The target was a PilZ domain-containing protein from Gammaproteobacteria: MEHRFGRRHDVQLTTRIHLDQSRPLVAFTRNISRHGLNLPLTHPDLEPHRMVEVTISDPGEEHHWRTRALVIHSSERKGTGLVLAKDLPEDFYRDVTGFGRRLQG

The starting binder was a 116-residue nanobody: EVQLVESGGGQVETGGSLRLSCQASGSVSSIKLMAWFRQRPGKEREFVATILISSGSTTYGSSVKGRFTISRDNAKSTVYLQMNSLKPEDTAVYYCYAYGEDSQSWGQGTQVTVSS

Predicted complex (target, then binder):
């Protein structure tokens, strides 16, 4: 029940899924965790246990994180769930989930 | 809901073999997919292998394909990673992962050390 205790955050990050030589699939994440993303999209080529390359962008789209992800599900009801081959960088994750956003003047 | 216990790690010489086990407990009937990841010293965690529990279909990382085999024993709620022809670059902490009905779990990891 670890994911029910706040491991998921309702953060919208632009994510591009790169398939073959076509244009990437693009969506905003529904939520994220340190290990993964949930996207409100589906595609026939996003079969469970497939590894795909993804690009995740910060909210300002100034920085892009390119990595690989394992497709764990993709369906109309649940969207596409991905587990990242590499965890989101700690500083990035903390910034986008609000832990490191306090400023002292 | 799902707990994962890894075992089988240890020290082995180059060219040797080890078999890792990951036993799942709790809501095991909800598990749809299990996988192994590893983290080499000074490197980020990387994908090793995955298996769909219902069909037995597998996918491997390119660096281990042909040397490692993931398999399952559904009666024991256990997934195995048979590691053959081990190389020093296979030295890592190996993590088990499970995904199922609205839950995902990681194991605490087991150390594999391959010496020259």
């Amino acid at each position: 029940m670890e994911h029910r205790f706040g491991r998921r955050h309702d953060v919208q990050l632009t994510t591009r899924i790169h398939l073959d030589q076509s244009r990437p699939l693009v969506a905003f994440t529904r939520n994220i965790s340190r290990h993964g993303l949930n996207l409100p999209l589906t595609h026939p080529d996003l079969e469970p246990h497939r590894m795909v390359e993804v690009t995740i962008s910060d909210p300002g789209e100034e920085h892009h994180w390119r990595t690989r992800a394992l497709v764990i599900h993709s369906s109309e009801r649940k969207g596409t769930g991905l587990v990242l081959a590499k965890d989101l960088p700690e500083d990035f994750y903390r910034d986008v989930t609000g832990f490191g956003r306090r400023l002292q003047g | 809901e799902v707990q994962l216990v890894e075992s089988g790690g240890g020290q082995v010489e180059t060219g040797g073999s080890l078999r890792l086990s990951c036993q799942a407990s709790g809501s095991v009937s909800s598990i749809k997919l299990m996988a192994w990841f590893r983290q080499r010293p000074g490197k980020e965690r990387e994908f090793v292998a995955t298996i769909l529990i219902s069909s037995g279909s597998t996918t491997y990382g390119s660096s281990v394909k042909g040397r490692f085999t993931i398999s399952r024993d559904n009666a024991k709620s256990t997934v195995y990673l048979q590691m053959n022809s081990l190389k020093p670059e296979d030295t890592a902490v190996y993590y088990c992962y499970a995904y199922g009905e609205d839950s995902q779990s990681w194991g605490q990891g087991t150390q594999v050390t391959v010496s020259s």

The site comprised strands bearing target H49, L70, I72, H73, K78 and V83, together with loops bearing R8, H35 and K86. The binder's CDR1 and CDR2 gathered around target H49, CDR3 reached H73 and K78, and framework aromatics covered L70 and V83. Numbering is sequential along each chain. All structures and binding outcomes were computed, and none was measured.

## Variant 1

Y99M, in CDR3, was disfavored by the calculation. The tyrosine had rested against target I72 and H73 and hydrogen-bonded to H73, whereas the methionine variant could not be placed reliably. Methionine's lack of a comparable polar group may explain this.

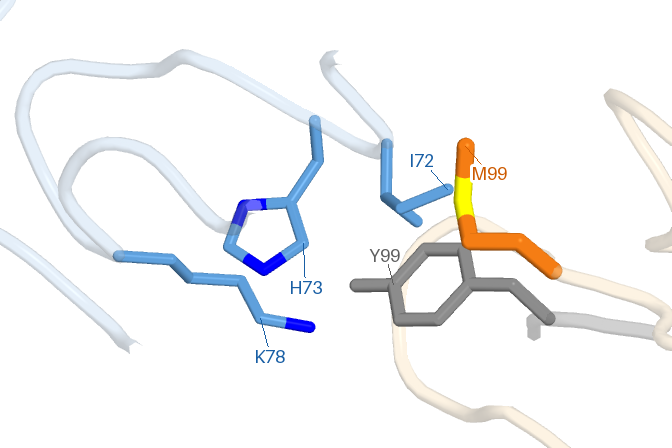
Y99M near target I72, H73 and K78, with the old side chain gray, the new one orange and target residues blue. Throughout, dashed lines are the polar contacts of just the one model drawn; some don't hold up in repeat predictions, and the text doesn't count them.

## Variant 2

L33Q, in CDR1, raised predicted affinity and became the running best. Leucine had lain against target H49 and I72. Glutamine kept the H49 contact and hydrogen-bonded to the backbone of V71, suggesting that this spot rewarded an amide. Binder R45 also gained a backbone hydrogen bond with target D87.

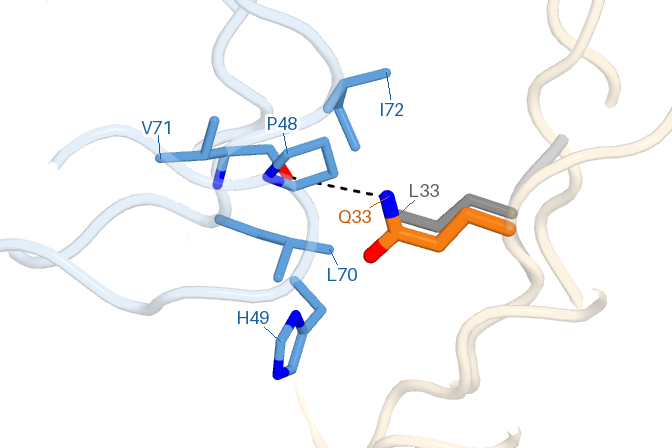
L33Q beside target H49, V71 and I72.

## Variant 3

Q33L+S55D was far inferior by the score. The reversion removed the amide that bonded to target V71, and no dependable pose remained. Binder S55, in CDR2, had made no lasting contact, but because the starting design had docked with leucine, the aspartate probably contributed.

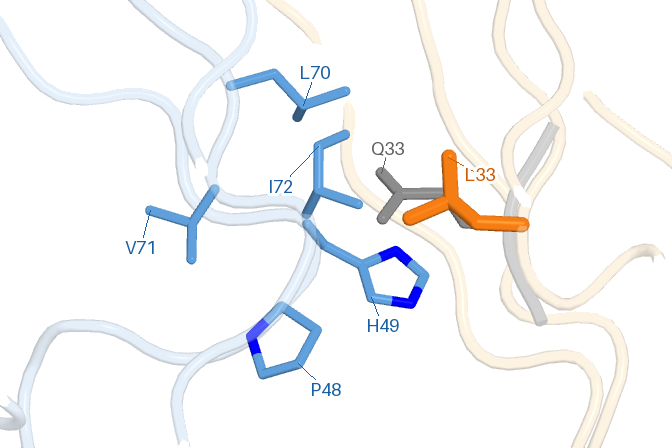
Q33L beside target H49, V71 and I72.

## Variant 4

K32E+Q104E was favored by the calculation, and both changes were carried forward. In CDR3, a glutamine that had only grazed target R8 became a glutamate forming a salt bridge with it. Neither residue at CDR1 position 32 held a contact. The bridge was the visible gain, although the changes were not separated.

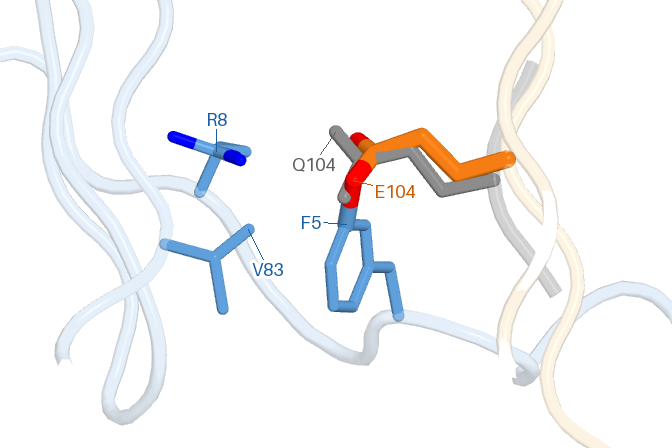
Q104E with target F5, R8 and V83.

## Variant 5

G56D+Y99E left predicted affinity about level and was not kept. CDR2 position 56 stayed out of contact. Binder residue 99 gave up target I72, retained H73 and formed a salt bridge with K78, as did binder E32. The pose shifted and binder Q33 lost its bond to target V71, perhaps offsetting these gains.

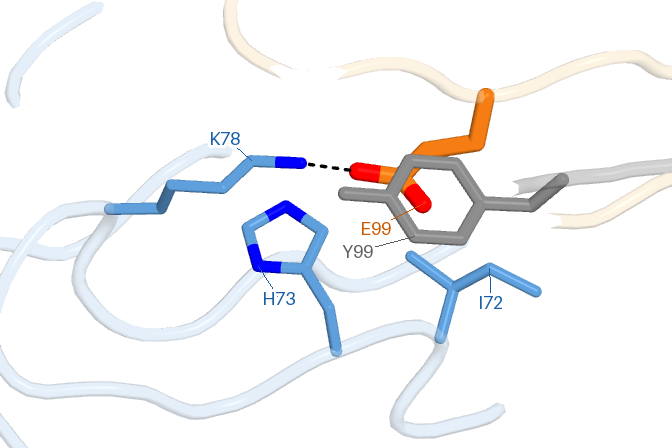
Y99E with target I72, H73 and K78.

## Variant 6

T50K+E104L was expected to be a much weaker binder. Its pose was uncertain. Leucine could not reproduce the salt bridge to target R8, while lysine put a long, charged chain where CDR2's small threonine had fitted against target H49 and L70. Either could have been responsible.

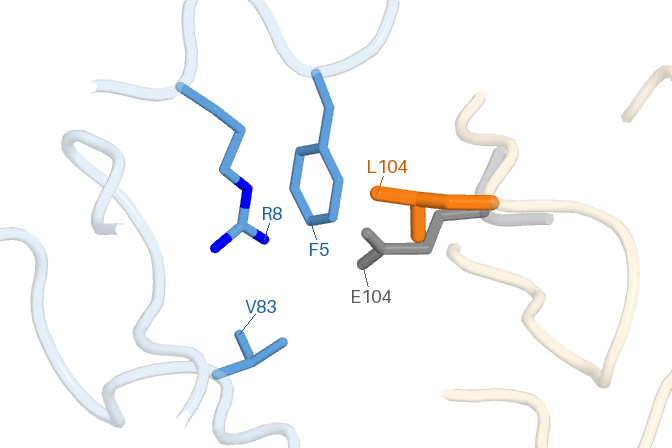
E104L near target F5, R8 and V83, with the variant laid onto the earlier pose.

## Variant 7

Predicted affinity was far lower for E104M+S105K. The acid paired with target R8 was again removed, and a CDR3 serine without stable contacts became positively charged. No convincing complex emerged, plausibly because both changes suited an arginine-bearing loop poorly.

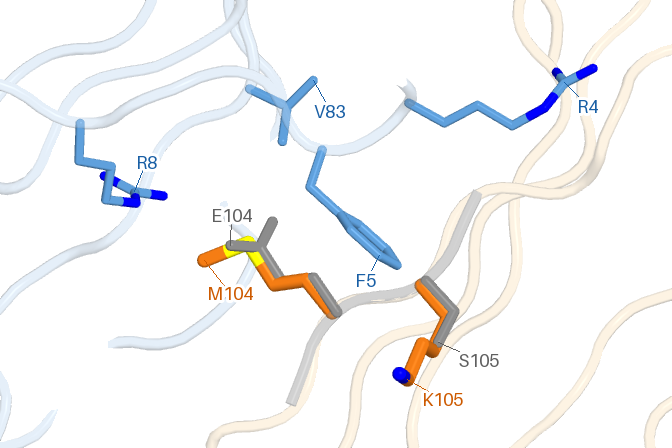
E104M+S105K near target R4, F5 and R8.

## Variant 8

Y99E alone was predicted to be tolerated, without displacing the running best. Glutamate preserved the tyrosine's packing on target I72 and H73, adding a hydrogen bond to H73 and a salt bridge to K78. As the pose moved, binder E32 also reached K78, and binder Q33 switched its hydrogen bond from target V71 to H49. The similar outcome of variant 5 implied that G56D had mattered little.

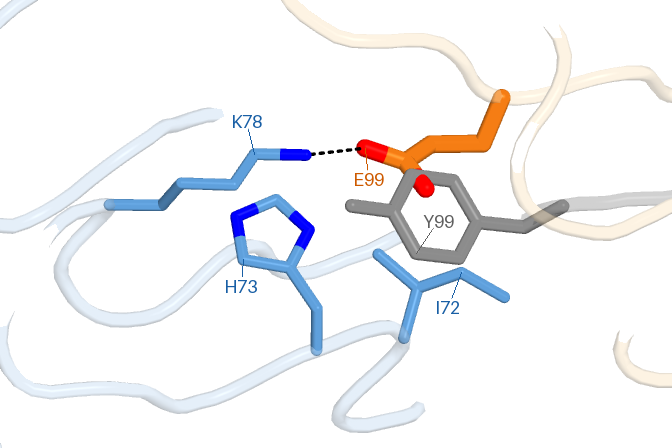
Y99E with target I72, H73 and K78.

## Variant 9

S57T, in CDR2, was about equal by the score and was set aside. Both residues leaned on target H49, so the extra methyl group apparently offered little, and binder Q33 lost its own contact with that histidine.

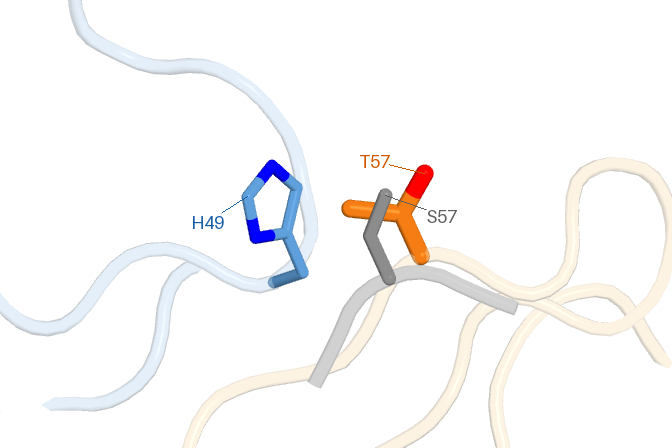
S57T beside target H49.

## Variant 10

The calculation strongly disfavored Y99R+S105R. Arginines replaced the ring lying on target I72 and H73 and the unengaged serine, leaving no trustworthy pose. Repulsion from target K78 and R4 was a possible cause.

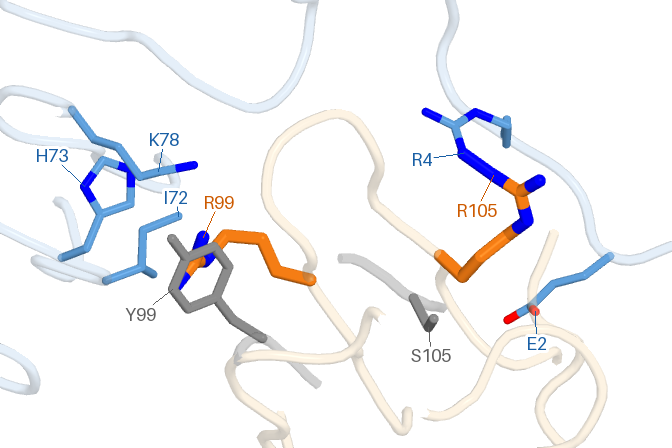
Y99R+S105R near target R4, I72, H73 and K78.

## Variant 11

E101R, in CDR3, lowered predicted affinity. Both side chains merely brushed target K78, so the contacts did not explain the decline, though reversing a charge near that lysine may have been unfavorable.

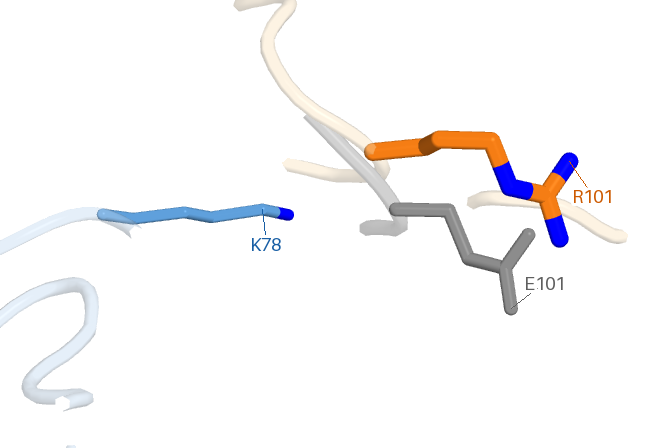
E101R near target K78.

## Variant 12

Y99E+D102G was superior by the score and became the running best. Binder residue 99 exchanged its packing on target I72 and H73 for a salt bridge with K78, while CDR3 residue 102 gave up its own bridge to that lysine. In the shifted pose, binder E32 also paired with K78, and Q33 hydrogen-bonded to target H49. Since Y99E alone had been neutral, D102G made the difference in this background, perhaps by loosening the loop or relieving crowding among acids.

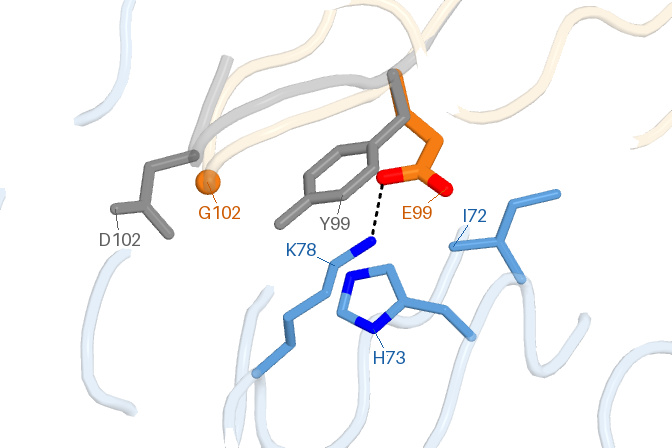
Y99E+D102G near target I72, H73 and K78, with the old binder laid onto the new pose.

## Variant 13

E32Y+E104Q was predicted to be severely damaging. Binder E32 had bridged to target K78, and E104 had bridged to R8, touched G6 and hydrogen-bonded to target S33. The neutral replacements gave no reliable pose, consistent with a need for at least one of these charges.

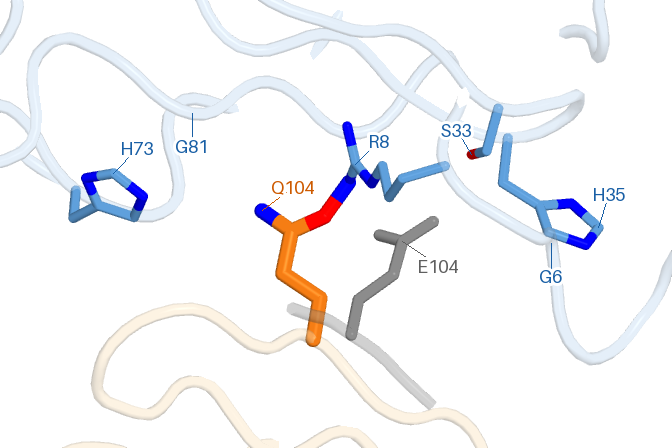
E104Q near target G6, R8 and S33.

## Variant 14

Q33M+S105M had much lower predicted affinity. Methionine at binder position 33 still touched target I72 but lost glutamine's hydrogen bonds to H49 and the I72 backbone. M105 only skimmed target R4 and F5. The pose shifted and binder E99 parted from target K78, so lost polar contacts offered a likely explanation.

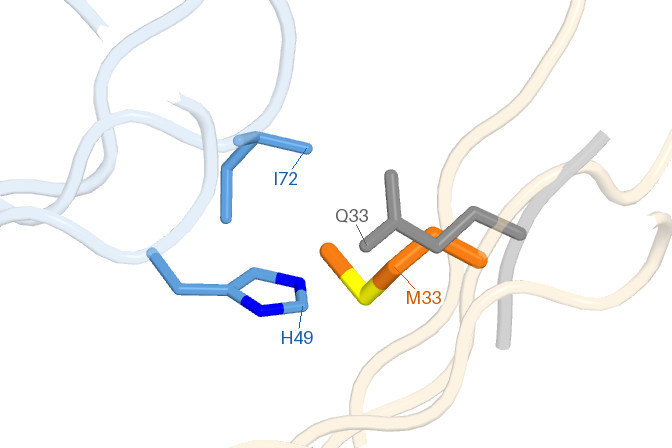
Q33M beside target H49 and I72.

## Variant 15

Y97N+S105G was heavily disfavored by the calculation. The CDR3 tyrosine had covered target I72 and V83, whereas the serine had scarcely reached F5. No pose could be trusted, and a small polar residue over that hydrophobic patch seemed the likelier cause.

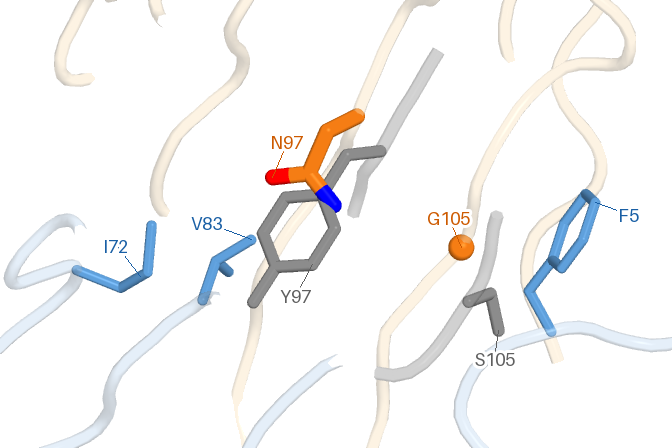
Y97N+S105G near target F5, I72 and V83.

## Variant 16

By the score, E99L+E104S was greatly inferior. It removed the acids paired with target K78 and R8, respectively, and yielded no credible docking. Neither replacement could form a salt bridge, but their separate costs were unknown.

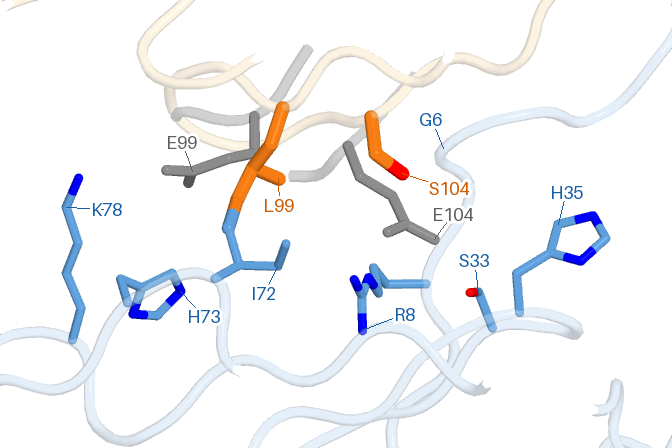
E99L+E104S near target R8, S33, H73 and K78.

## Variant 17

Q33K+S105T was expected to bind far more weakly. Lysine retained the packing and backbone bond at target I72 but lost the bond to H49. Threonine made no steady contact, and binder E99 gained a hydrogen bond to target H73. These modest differences did not fully explain the drop; the added positive charge may have contributed.

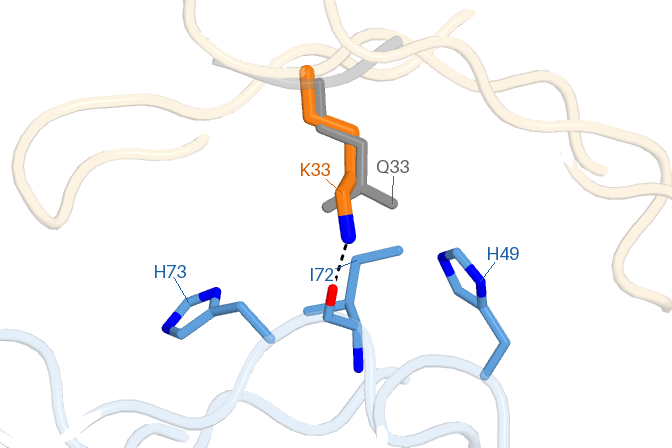
Q33K beside target H49, I72 and H73.

## Variant 18

Predicted affinity fell sharply with E99F+S105T. The change at binder position 105 affected only a glancing contact with target F5, but phenylalanine removed a salt bridge to K78, and the pose became unreliable. Tyrosine had served earlier, though with a hydroxyl group and with binder D102 available to pair with K78.

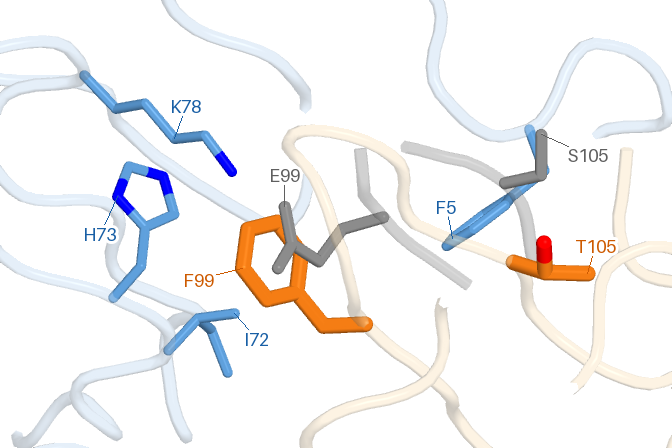
E99F+S105T near target F5, H73 and K78.

## Variant 19

Q33V+E104D was predicted to be very damaging. Aspartate kept the contacts with target G6, R8 and S33 and added a backbone bond to G6. Valine touched target I72 but lost glutamine's hydrogen bonds. The pose shifted, binder E99 moved from target K78 to R8, and binder E44 lost its bridge to target R68. Either the missing amide or the shorter acid could have driven this rearrangement.

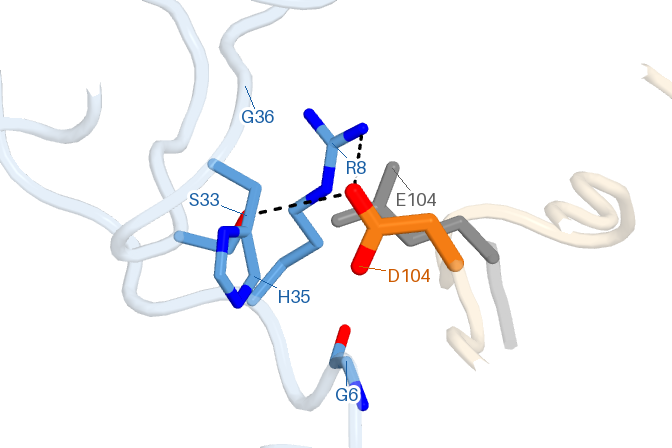
E104D with target G6, R8 and S33.

## What the target favored

The best design was variant 12, carrying K32E+L33Q+Y99E+D102G+Q104E: EVQLVESGGGQVETGGSLRLSCQASGSVSSIEQMAWFRQRPGKEREFVATILISSGSTTYGSSVKGRFTISRDNAKSTVYLQMNSLKPEDTAVYYCYAEGEGSESWGQGTQVTVSS

It was far superior to the start by the score, and its interface was predicted with moderate confidence.

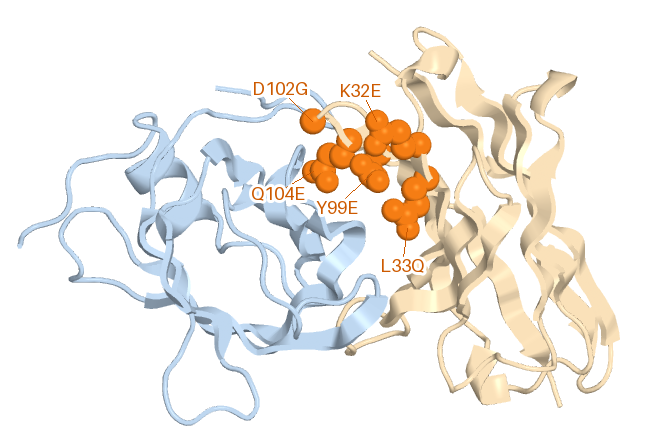
The final complex, with the target pale blue, the binder pale orange and side chains differing from the start as orange spheres.

The predictions favored acids facing the target's basic residues: binder E104 at R8, and E32 and E99 at K78, the latter accompanied by glycine at 102. At binder position 33 they favored glutamine, whose amide could bond to both target H49 and the strand backbone.

Binder Y97, F37, F47 and W106 supplied aromatic cover for the patch formed by target L70, I72 and V83, while the small T50 and T59 met H49. Framework E1, E44 and R45 paired with target R4, R68 and D87, respectively. Of these supporting positions, only 50 and 97 were varied.

The calculations argued against added positive charge in CDR3, hydrophobic replacements at 33 or 99, loss of the acid at 104 and a small polar residue at 97. Most of that evidence came from paired changes, so the cost of each alone remained uncertain.